# Designing a minibinder against a universal stress protein

The target is a universal stress protein from Pseudomonadota, possibly one domain of it.

Target sequence: MYTKILVPVDGSPTSDRAVAEAAKLAVTCSARVQLLHVLDMTAYANGFEQAAIYFDQIRPHALRAAEELLAKAQAKMAFSGVPIDTELREITGGRVANIIVERALAAGADLIVMGTHGRRGIERMLMGSDAELVARTSPVPVLLVRHPPHA

Starting binder sequence: MSFREFIRREKRKLYKIYLDILRIYPNLKLFKERNPGSEENKKIDEALKELDKIQIILKRINDILTALE

Co-folded model of the target and the binder:
Amino acid sequence: MYTKILVPVDGSPTSDRAVAEAAKLAVTCSARVQLLHVLDMTAYANGFEQAAIYFDQIRPHALRAAEELLAKAQAKMAFSGVPIDTELREITGGRVANIIVERALAAGADLIVMGTHGRRGIERMLMGSDAELVARTSPVPVLLVRHPPHA
Amino acid sequence: MSFREFIRREKRKLYKIYLDILRIYPNLKLFKERNPGSEENKKIDEALKELDKIQIILKRINDILTALE
Repeated sequence: MYTKILVPVDGSPTSDRAVAEAAKLAVTCSARVQLLHVLDMTAYANGFEQAAIYFDQIRPHALRAAEELLAKAQAKMAFSGVPIDTELREITGGRVANIIVERALAAGADLIVMGTHGRRGIERMLMGSDAELVARTSPVPVLLVRHPPHA
Repeated sequence: MSFREFIRREKRKLYKIYLDILRIYPNLKLFKERNPGSEENKKIDEALKELDKIQIILKRINDILTALE
């Protein structure tokens, strides 16, 4: 039985479906869930603002939006009774898939549940290529969740 | 890869450099706040002013590359 499930979330319908599937599985297994959001600042903005504006306005706004995203995902699991932790990882470039695997191992997760796609037209996380790389490189099982167009 | 996509890739690398430079600021500013009046703060202020100049140059390079898209 699984004991701890890592669920990457990006606020997309596909990641919302992954949260829902992870909740069902966690209830069945009496497992804990960790929700992970990876905030890549190189994907969030591309202005070259002065340091004061960046630290006083841009970064705090990005962090608040990311925390709200995590809180919304946690709220979608609230009625399940599953113990839930959240983690926000701020990065400046790199492969989101590598962060997902790293954080799953650090959290002691024995399963990753994630969507196959991120949000289209806002490329903060490309779940297709990230999901493929996580599946190929993860040392723990990966459950991929698809969001069909009419589901 | 198209020339436009190549330019966009280089601009993202440039923005990553900018963000890495920004990571220097908080610890230097915290040191100054914890050590008001220290002689080291003069040199720290000089370094921060030079980092600000680098930021401006990075923005100009980005604007030049944007004109190539």

Every structure and every verdict on binding below is computed; none has been tested by experiment.

## The middle of helix 1, facing A51 to F55

The first design makes one swap, L22F, in the starting binder. L22 sits midway along the binder's helix 1 and touches the target's A51, Y54 and F55. Phenylalanine keeps the site greasy but trades a compact side chain for a flat ring. The L22F change is predicted to hurt, so the start remains the parent. F22 keeps only A51 of the three contacts. The binder's Y25 picks up A52, F55 and a hydrogen bond to D56, while K16 and L19 lose touch with T42. The ring probably fits this pose less well than leucine does.

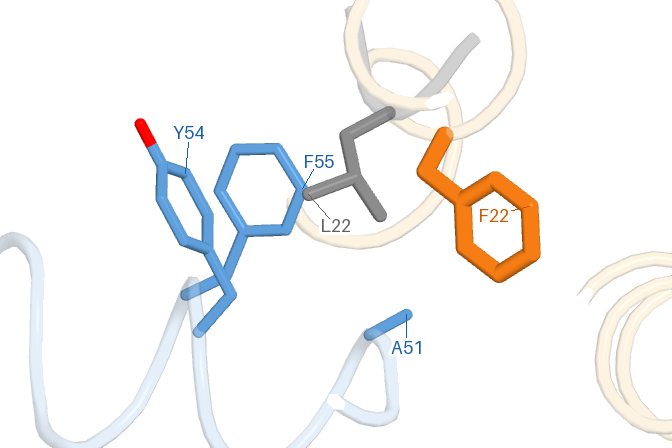
Close-up of L22F, with the old side chain in gray, the new one in orange and the target's A51, Y54 and F55 in blue. Here and below, any dashes link polar atoms that lie close in one sampled model; the text follows the consensus of the predictions, so the two can differ.

The next design is Y18W + L22K. The binder's Y18 lies against the target's F48 and E49 and hydrogen-bonds to the backbone of E49; L22 has the contacts just described. If Y18W + L22K is introduced into the binder, binding to the target is predicted to weaken greatly. The parent is unchanged. The model finds no placement it trusts, so there are no new contacts to read. A lysine charge facing A51, Y54 and F55 is a likely cost, but the two swaps can't be separated.

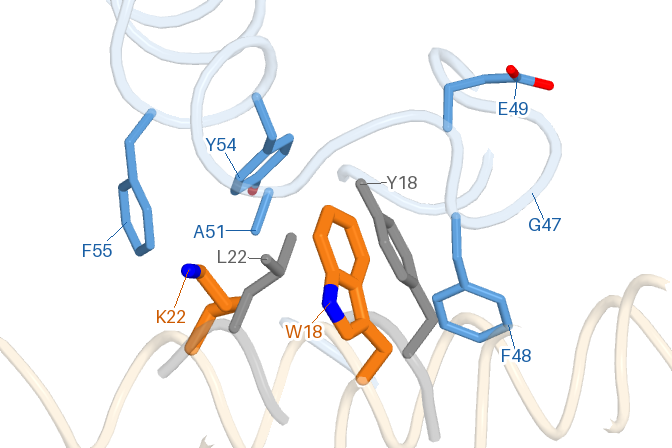
Close-up of Y18W + L22K near the target's G47, F48, E49, A51, Y54 and F55.

## Around F48, from both helices

Y15F removes a single hydroxyl. The binder's Y15, on helix 1, rests on the target's T42, A45, N46 and F48. Y15F in the binder, when compared with the parent, produces looser predicted binding, and is dropped. F15 touches the same four residues. Elsewhere Y25 gains F55, while K16 loses T42 and Q55 loses Q50. The contacts at position 15 don't explain the loss; the missing polar group is the only direct change, so it is the natural suspect.

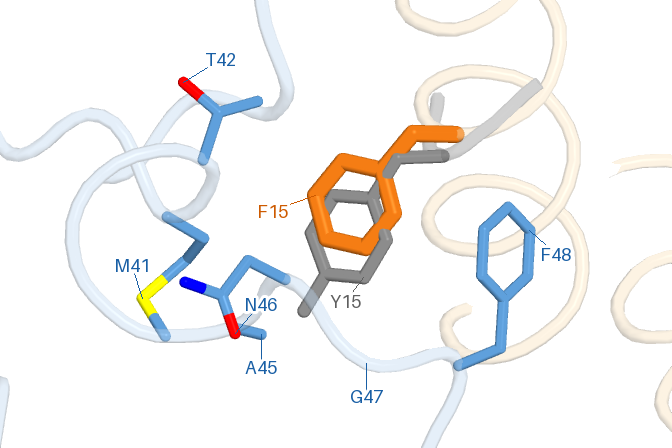
Close-up of Y15F beside the target's M41, T42, A45, N46, G47 and F48.

Y15T + K59I changes both helices at once. Y15 has the contacts above, and K59, on helix 2, lies along the target's F48. Threonine is small and has no ring; isoleucine is greasy and uncharged. The affinity of the Y15T + K59I variant for the target is predicted to be far lower than that of the parent, which stays in place. No reliable pose emerges. Threonine is probably too small to replace the tyrosine ring, though K59I may share the blame.

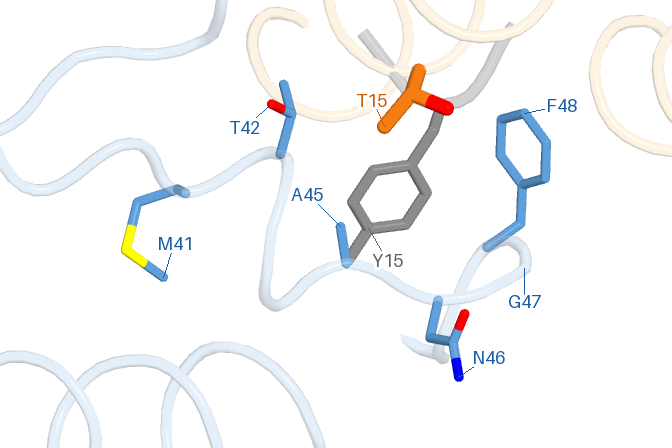
Close-up of Y15T beside the target's M41, T42, A45, N46, G47 and F48.

Y18N + Q55R alters two residues that both hydrogen-bond to the backbone of the target's E49. Y18 also packs against F48 and E49, and Q55, on helix 2, against Q50. The predicted binding outcome for Y18N + Q55R, with the parent as the point of comparison, is a loss. N18 now bonds to the backbone of G47 and touches G47 and F48, while R55 bonds to the backbones of G47 and E49. L19 gains A45, N46 and G47, but L14 loses F48 and Y15 loses T42 and A45. Hydrogen bonds survive, so the loss of the tyrosine ring is a plausible reason, with R55 not excluded. The parent holds.

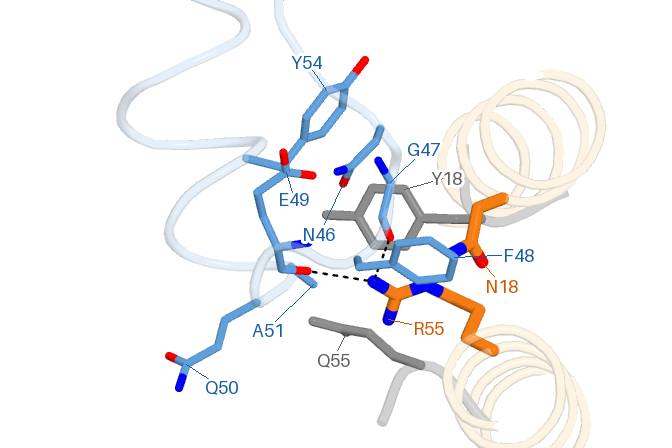
Close-up of Y18N + Q55R beside the target's N46, G47, F48, E49, Q50, A51 and Y54.

N62V acts on helix 2, where the binder's N62 leans on the target's F48. Valine is similar in size but has no polar group. So, the N62V variant versus the parent: the variant is predicted to bind more weakly, and it is not kept. V62 still meets F48. Y15 gains a hydrogen bond to the backbone of N46, D20 one to T92, and Y25 a contact with F55; L14 loses F48, and K16 loses T42 and T92. Gains and losses are mixed, and they don't settle the cause.

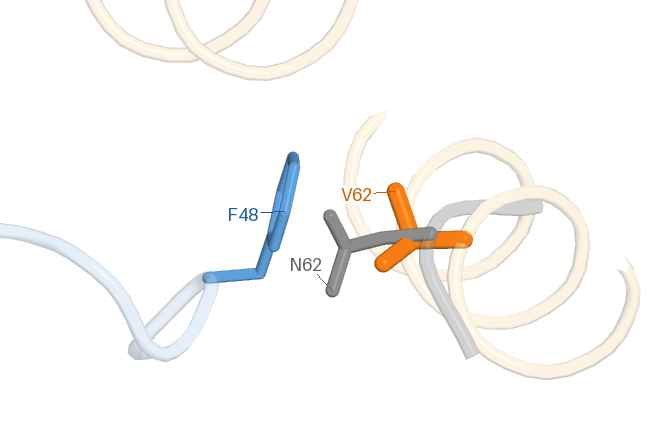
Close-up of N62V beside the target's F48.

## The far end of helix 1 and the outer side of F48

Y25L + P26V swaps neighbors further along helix 1. The binder's Y25 touches the target's A51, and P26 touches F55. Both replacements are greasy and neither has a ring. The Y25L + P26V change is predicted to hurt, leaving the parent as it was. L25 keeps A51, and V26 reaches Y54, F55 and T92, but the whole binder shifts. R23 gains T42 and T92, and N27 a hydrogen bond to T92, while Y15 loses T42, A45 and N46. The local gains probably don't repay what is lost around Y15.

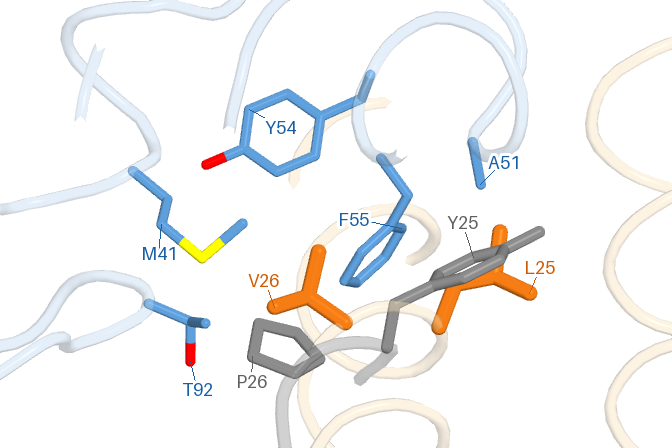
Close-up of Y25L + P26V near the target's M41, A51, Y54, F55 and T92, with the old binder laid onto the new pose.

K59F + N62F puts two rings on helix 2, where the binder's K59 and N62 both lie against the target's F48. If K59F + N62F is introduced into the binder, binding to the target is predicted to weaken greatly, and the parent stays. The model can't place the variant with confidence. Trading a charged and a polar residue for two greasy ones may be too much here, but nothing shows which ring does the harm.

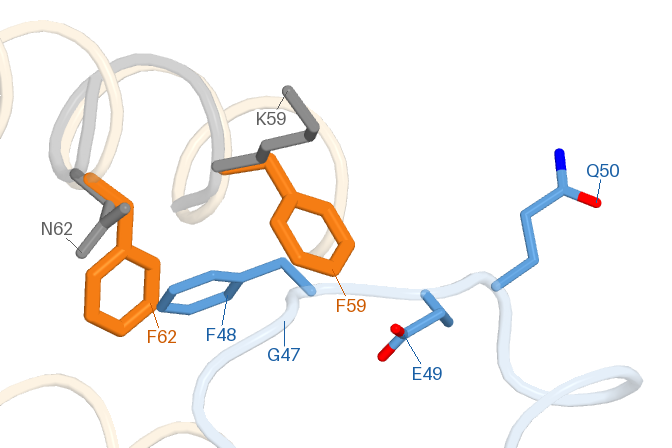
Close-up of K59F + N62F, laid onto the earlier design's pose, near the target's G47, F48, E49 and Q50.

## Helix 2 beside Q50, and the A45 to F48 loop

Q55F changes only position 55 on helix 2. The binder's Q55 hydrogen-bonds to the backbone of the target's E49 and touches Q50; phenylalanine can't make that bond. Q55F in the binder, when compared with the parent, produces tighter predicted binding, and it is carried forward. F55 makes only light contact with F48, E49, Q50 and A51, and Y25 gains the target's F55. A greasy ring near F48 and A51 probably makes up for the lost hydrogen bond, though such slight contacts are thin evidence.

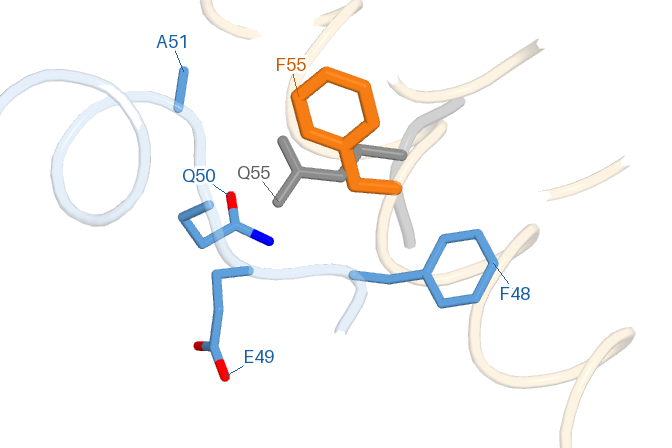
Close-up of Q55F beside the target's F48, E49, Q50 and A51.

Y15W is built on the parent that now has F55. The binder's Y15 here touches the target's T42, A45, N46, G47 and F48. Tryptophan is larger than tyrosine and still has a polar group on its ring system. The affinity of the Y15W variant for the target is predicted to be higher than that of the parent, so W15 is kept. W15 itself touches fewer residues, A45, N46 and F48, but Y18 and L19 both gain A45, and D52 gains Q50. The larger aromatic surface is a reasonable explanation.

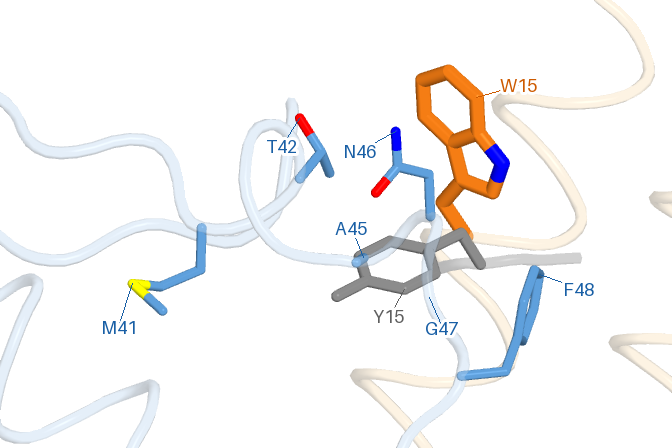
Close-up of Y15W beside the target's M41, T42, A45, N46, G47 and F48.

L14V + F55L trims two greasy side chains. The binder's L14, on helix 1, touches the target's F48; F55 lightly meets F48, E49, Q50 and A51. The predicted binding outcome for L14V + F55L, with the parent as the point of comparison, is a large loss. W15 and F55 stay in the parent. No trustworthy pose comes out. Both replacements offer less surface, and leucine also lacks the ring, but the two effects can't be divided.

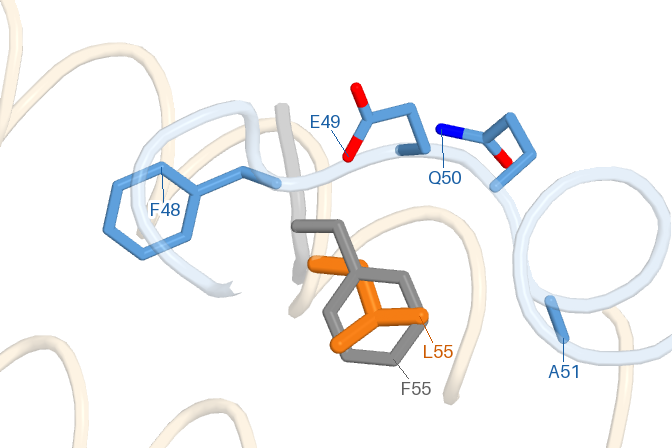
Close-up of F55L, laid onto the earlier design's pose, near the target's F48, E49, Q50 and A51.

## Helix 1 between T42 and T92

L22F + P26F places two rings one helical turn apart. In the parent, the binder's L22 touches the target's A51, Y54 and F55, and P26 touches F55. So, the L22F + P26F variant versus the parent: the variant is predicted to bind tighter, and both swaps are kept. The binder shifts. F22 now meets M41, T42, A45, A51 and Y54, and F26 meets M41, A51, Y54, F55 and T92. R23 gains T92, Y25 gains A52, and N27 hydrogen-bonds to T92; Y18 loses A45, and L19 loses M41 and T42. The rings probably cover more greasy surface together, but their separate shares are unknown.

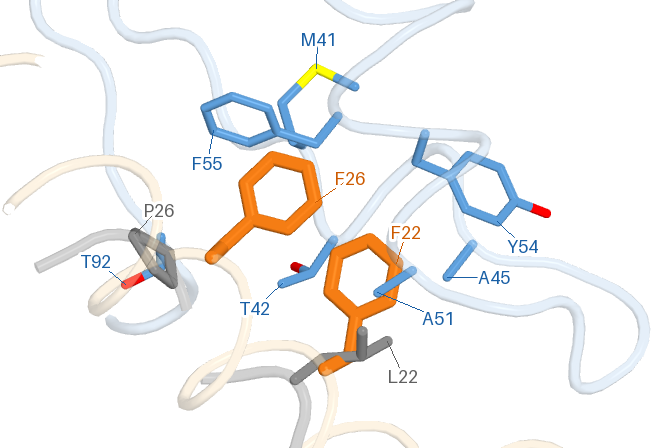
Close-up of L22F + P26F near the target's M41, T42, A45, A51, Y54, F55 and T92, with the old binder laid onto the new pose.

K11N + R23F removes two positive charges from helix 1. The binder's K11 has no steady contact with the target, while R23 lies against T42, T92 and G93. The K11N + R23F change is predicted to hurt badly, and the parent is unchanged. F23 keeps all three contacts, and N11 just reaches F48. F22 loses A45, F26 loses A51, and the salt bridge from K59 to E49 disappears. The lost charge may matter, but the contacts don't account for so large a drop.

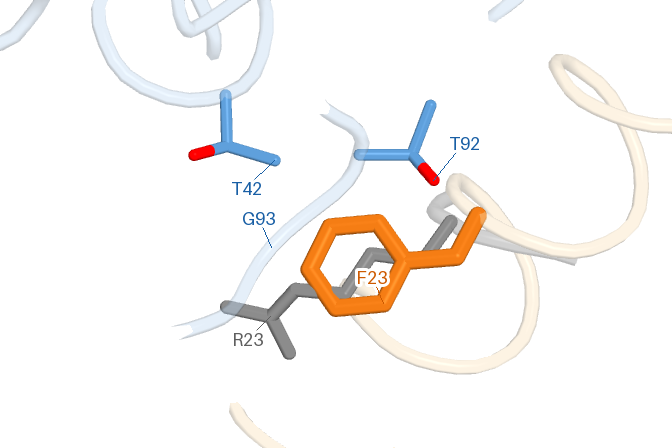
Close-up of R23F beside the target's T42, T92 and G93.

Y18H + F26I swaps two rings of helix 1, one for a smaller polar ring and one for a branched chain. The binder's Y18 packs against the target's F48 and E49 and bonds to the backbone of E49; F26 has the five contacts it gained with L22F. If Y18H + F26I is introduced into the binder, binding to the target is predicted to weaken greatly, and the parent stands. H18 keeps only F48, and I26 only Y54, F55 and T92. N27 loses its packing on T92, D52 its backbone hydrogen bond to Q50, and K59 its salt bridge with E49. Reduced contact at both positions fits the result, without dividing the blame.

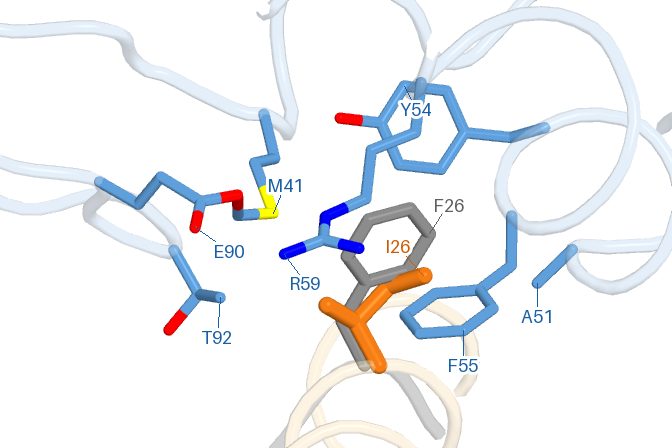
Close-up of F26I beside the target's M41, A51, Y54, F55, R59, E90 and T92.

## The rim, at Q50 and R59

D52E lengthens an acidic side chain on helix 2. The backbone of the binder's D52 hydrogen-bonds to the target's Q50. D52E in the binder, when compared with the parent, produces equivalent predicted binding, and D52 is retained. E52 keeps the backbone bond and also packs against Q50. The charge is unchanged, which probably explains the small effect.

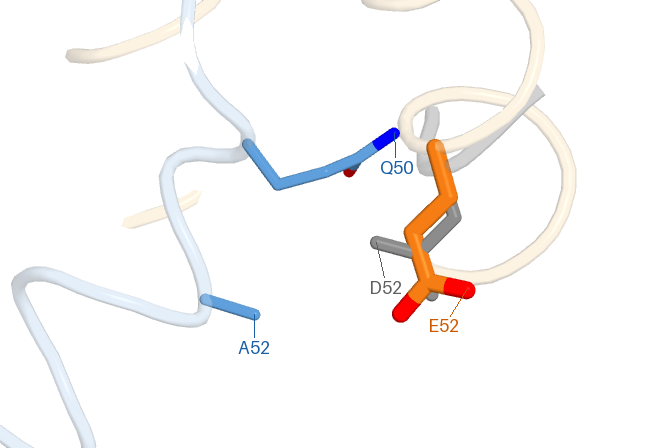
Close-up of D52E beside the target's Q50 and A52.

Y18L + E33L puts leucine at two sites on helix 1. The binder's Y18 has its usual contacts with the target's F48 and E49, and E33 forms a salt bridge with R59. The affinity of the Y18L + E33L variant for the target is predicted to be far lower than that of the parent, which is kept. The model offers no pose worth reading. Leucine can form neither the hydrogen bond nor the salt bridge, so either loss could contribute.

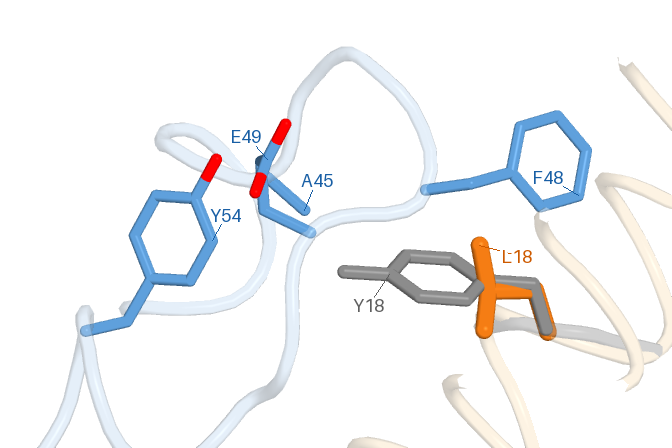
Close-up of Y18L, laid onto the earlier design's pose, near the target's A45, F48, E49 and Y54.

## Position 22, and helix 2 near its end

F22E tests position 22 alone. The binder's F22 touches the target's M41, T42, A45, A51 and Y54. The predicted binding outcome for F22E, with the parent as the point of comparison, is a large loss, and F22 stays. The variant has no dependable pose. A negative charge is probably a poor match for these mostly greasy neighbors.

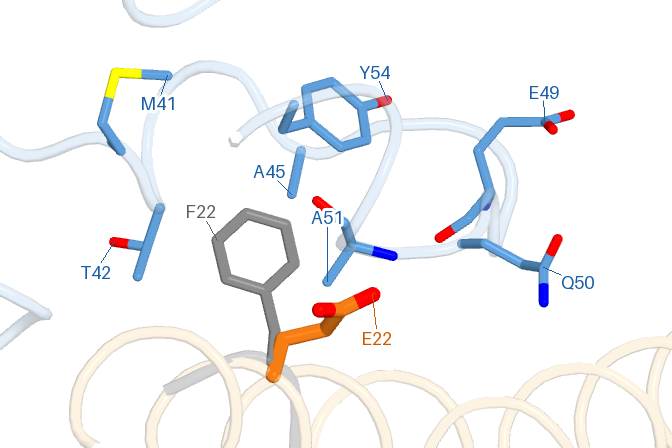
Close-up of F22E, laid onto the earlier design's pose, near the target's M41, T42, A45, E49, Q50, A51 and Y54.

I56T makes a greasy residue polar on helix 2, where the binder's I56 only brushes the target's Q50. So, the I56T variant versus the parent: the two are predicted to bind about the same, and I56 is retained. T56 gains a hydrogen bond to Q50, while F26 loses A51. The new bond appears to add little at this lightly used spot.

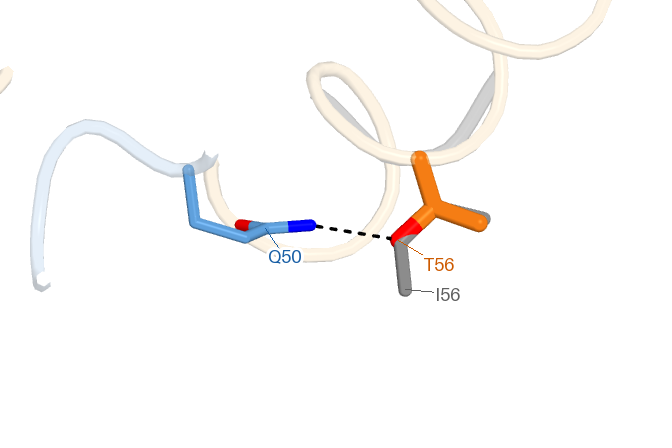
Close-up of I56T beside the target's Q50.

F22Q + N62W pairs an uncharged polar side chain on helix 1 with a large ring on helix 2. The binder's F22 has the five contacts listed above, and N62 touches the target's F48. The F22Q + N62W change is predicted to hurt badly, and the parent is unchanged. Q22 only skims T42, A45, A51 and Y54, while W62 keeps F48. W15 trades N46 for G47, Y18 loses its packing on E49, and D52 loses its backbone bond to Q50. The weakened contact at position 22 is a likely cause, though N62W may add to it.

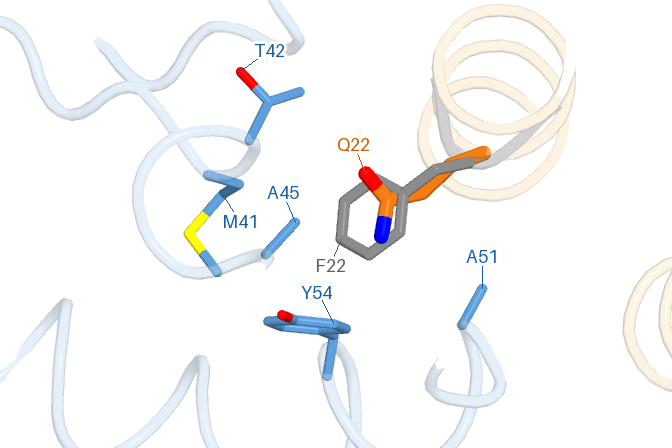
Close-up of F22Q beside the target's M41, T42, A45, A51 and Y54.

The best design overall is therefore the parent carrying Y15W, L22F, P26F and Q55F, predicted to bind far better than the start.

Final binder sequence: MSFREFIRREKRKLWKIYLDIFRIYFNLKLFKERNPGSEENKKIDEALKELDKIFIILKRINDILTALE

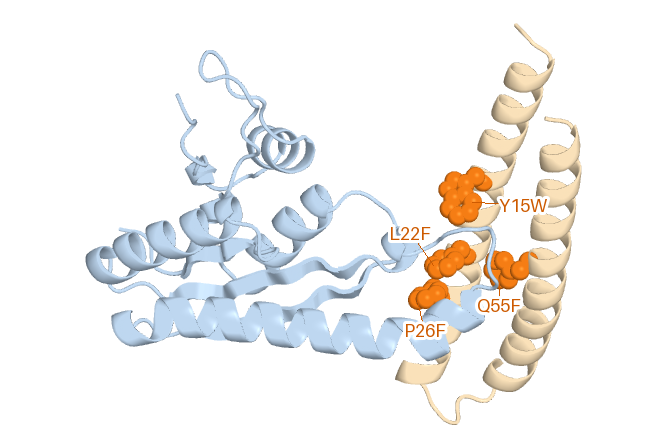
The whole final complex, with the target in pale blue, the binder in pale orange and the side chains that differ from the start as orange spheres.

## What this target wants from a binder

The predictions favor a greasy, largely aromatic face on helix 1. Position 15 wants a large ring with some polar character: tryptophan beats tyrosine, and phenylalanine falls short. Positions 22 and 26 favor phenylalanine as a pair, against the target's M41, A51 and Y54. L22F alone was predicted to hurt in the starting binder, so the pair, or the altered parent, matters. Glutamate at 22 is strongly disfavored, and lysine and glutamine also fared badly there, each alongside another swap.

Position 18 is best left as tyrosine, which both packs and hydrogen-bonds at F48 and E49. Tryptophan, asparagine, histidine and leucine all lost there, though never alone. On helix 2, phenylalanine suits position 55; arginine and leucine did poorly in paired designs.

More grease is not always better. Around F48, the predictions favor keeping N62, since valine alone was worse, and K59, though its swaps always had partners. R23 and E33 also look worth keeping, with the same doubt. Positions 52 and 56 tolerate the single swaps tried, so they offer room for change but little sign of gain.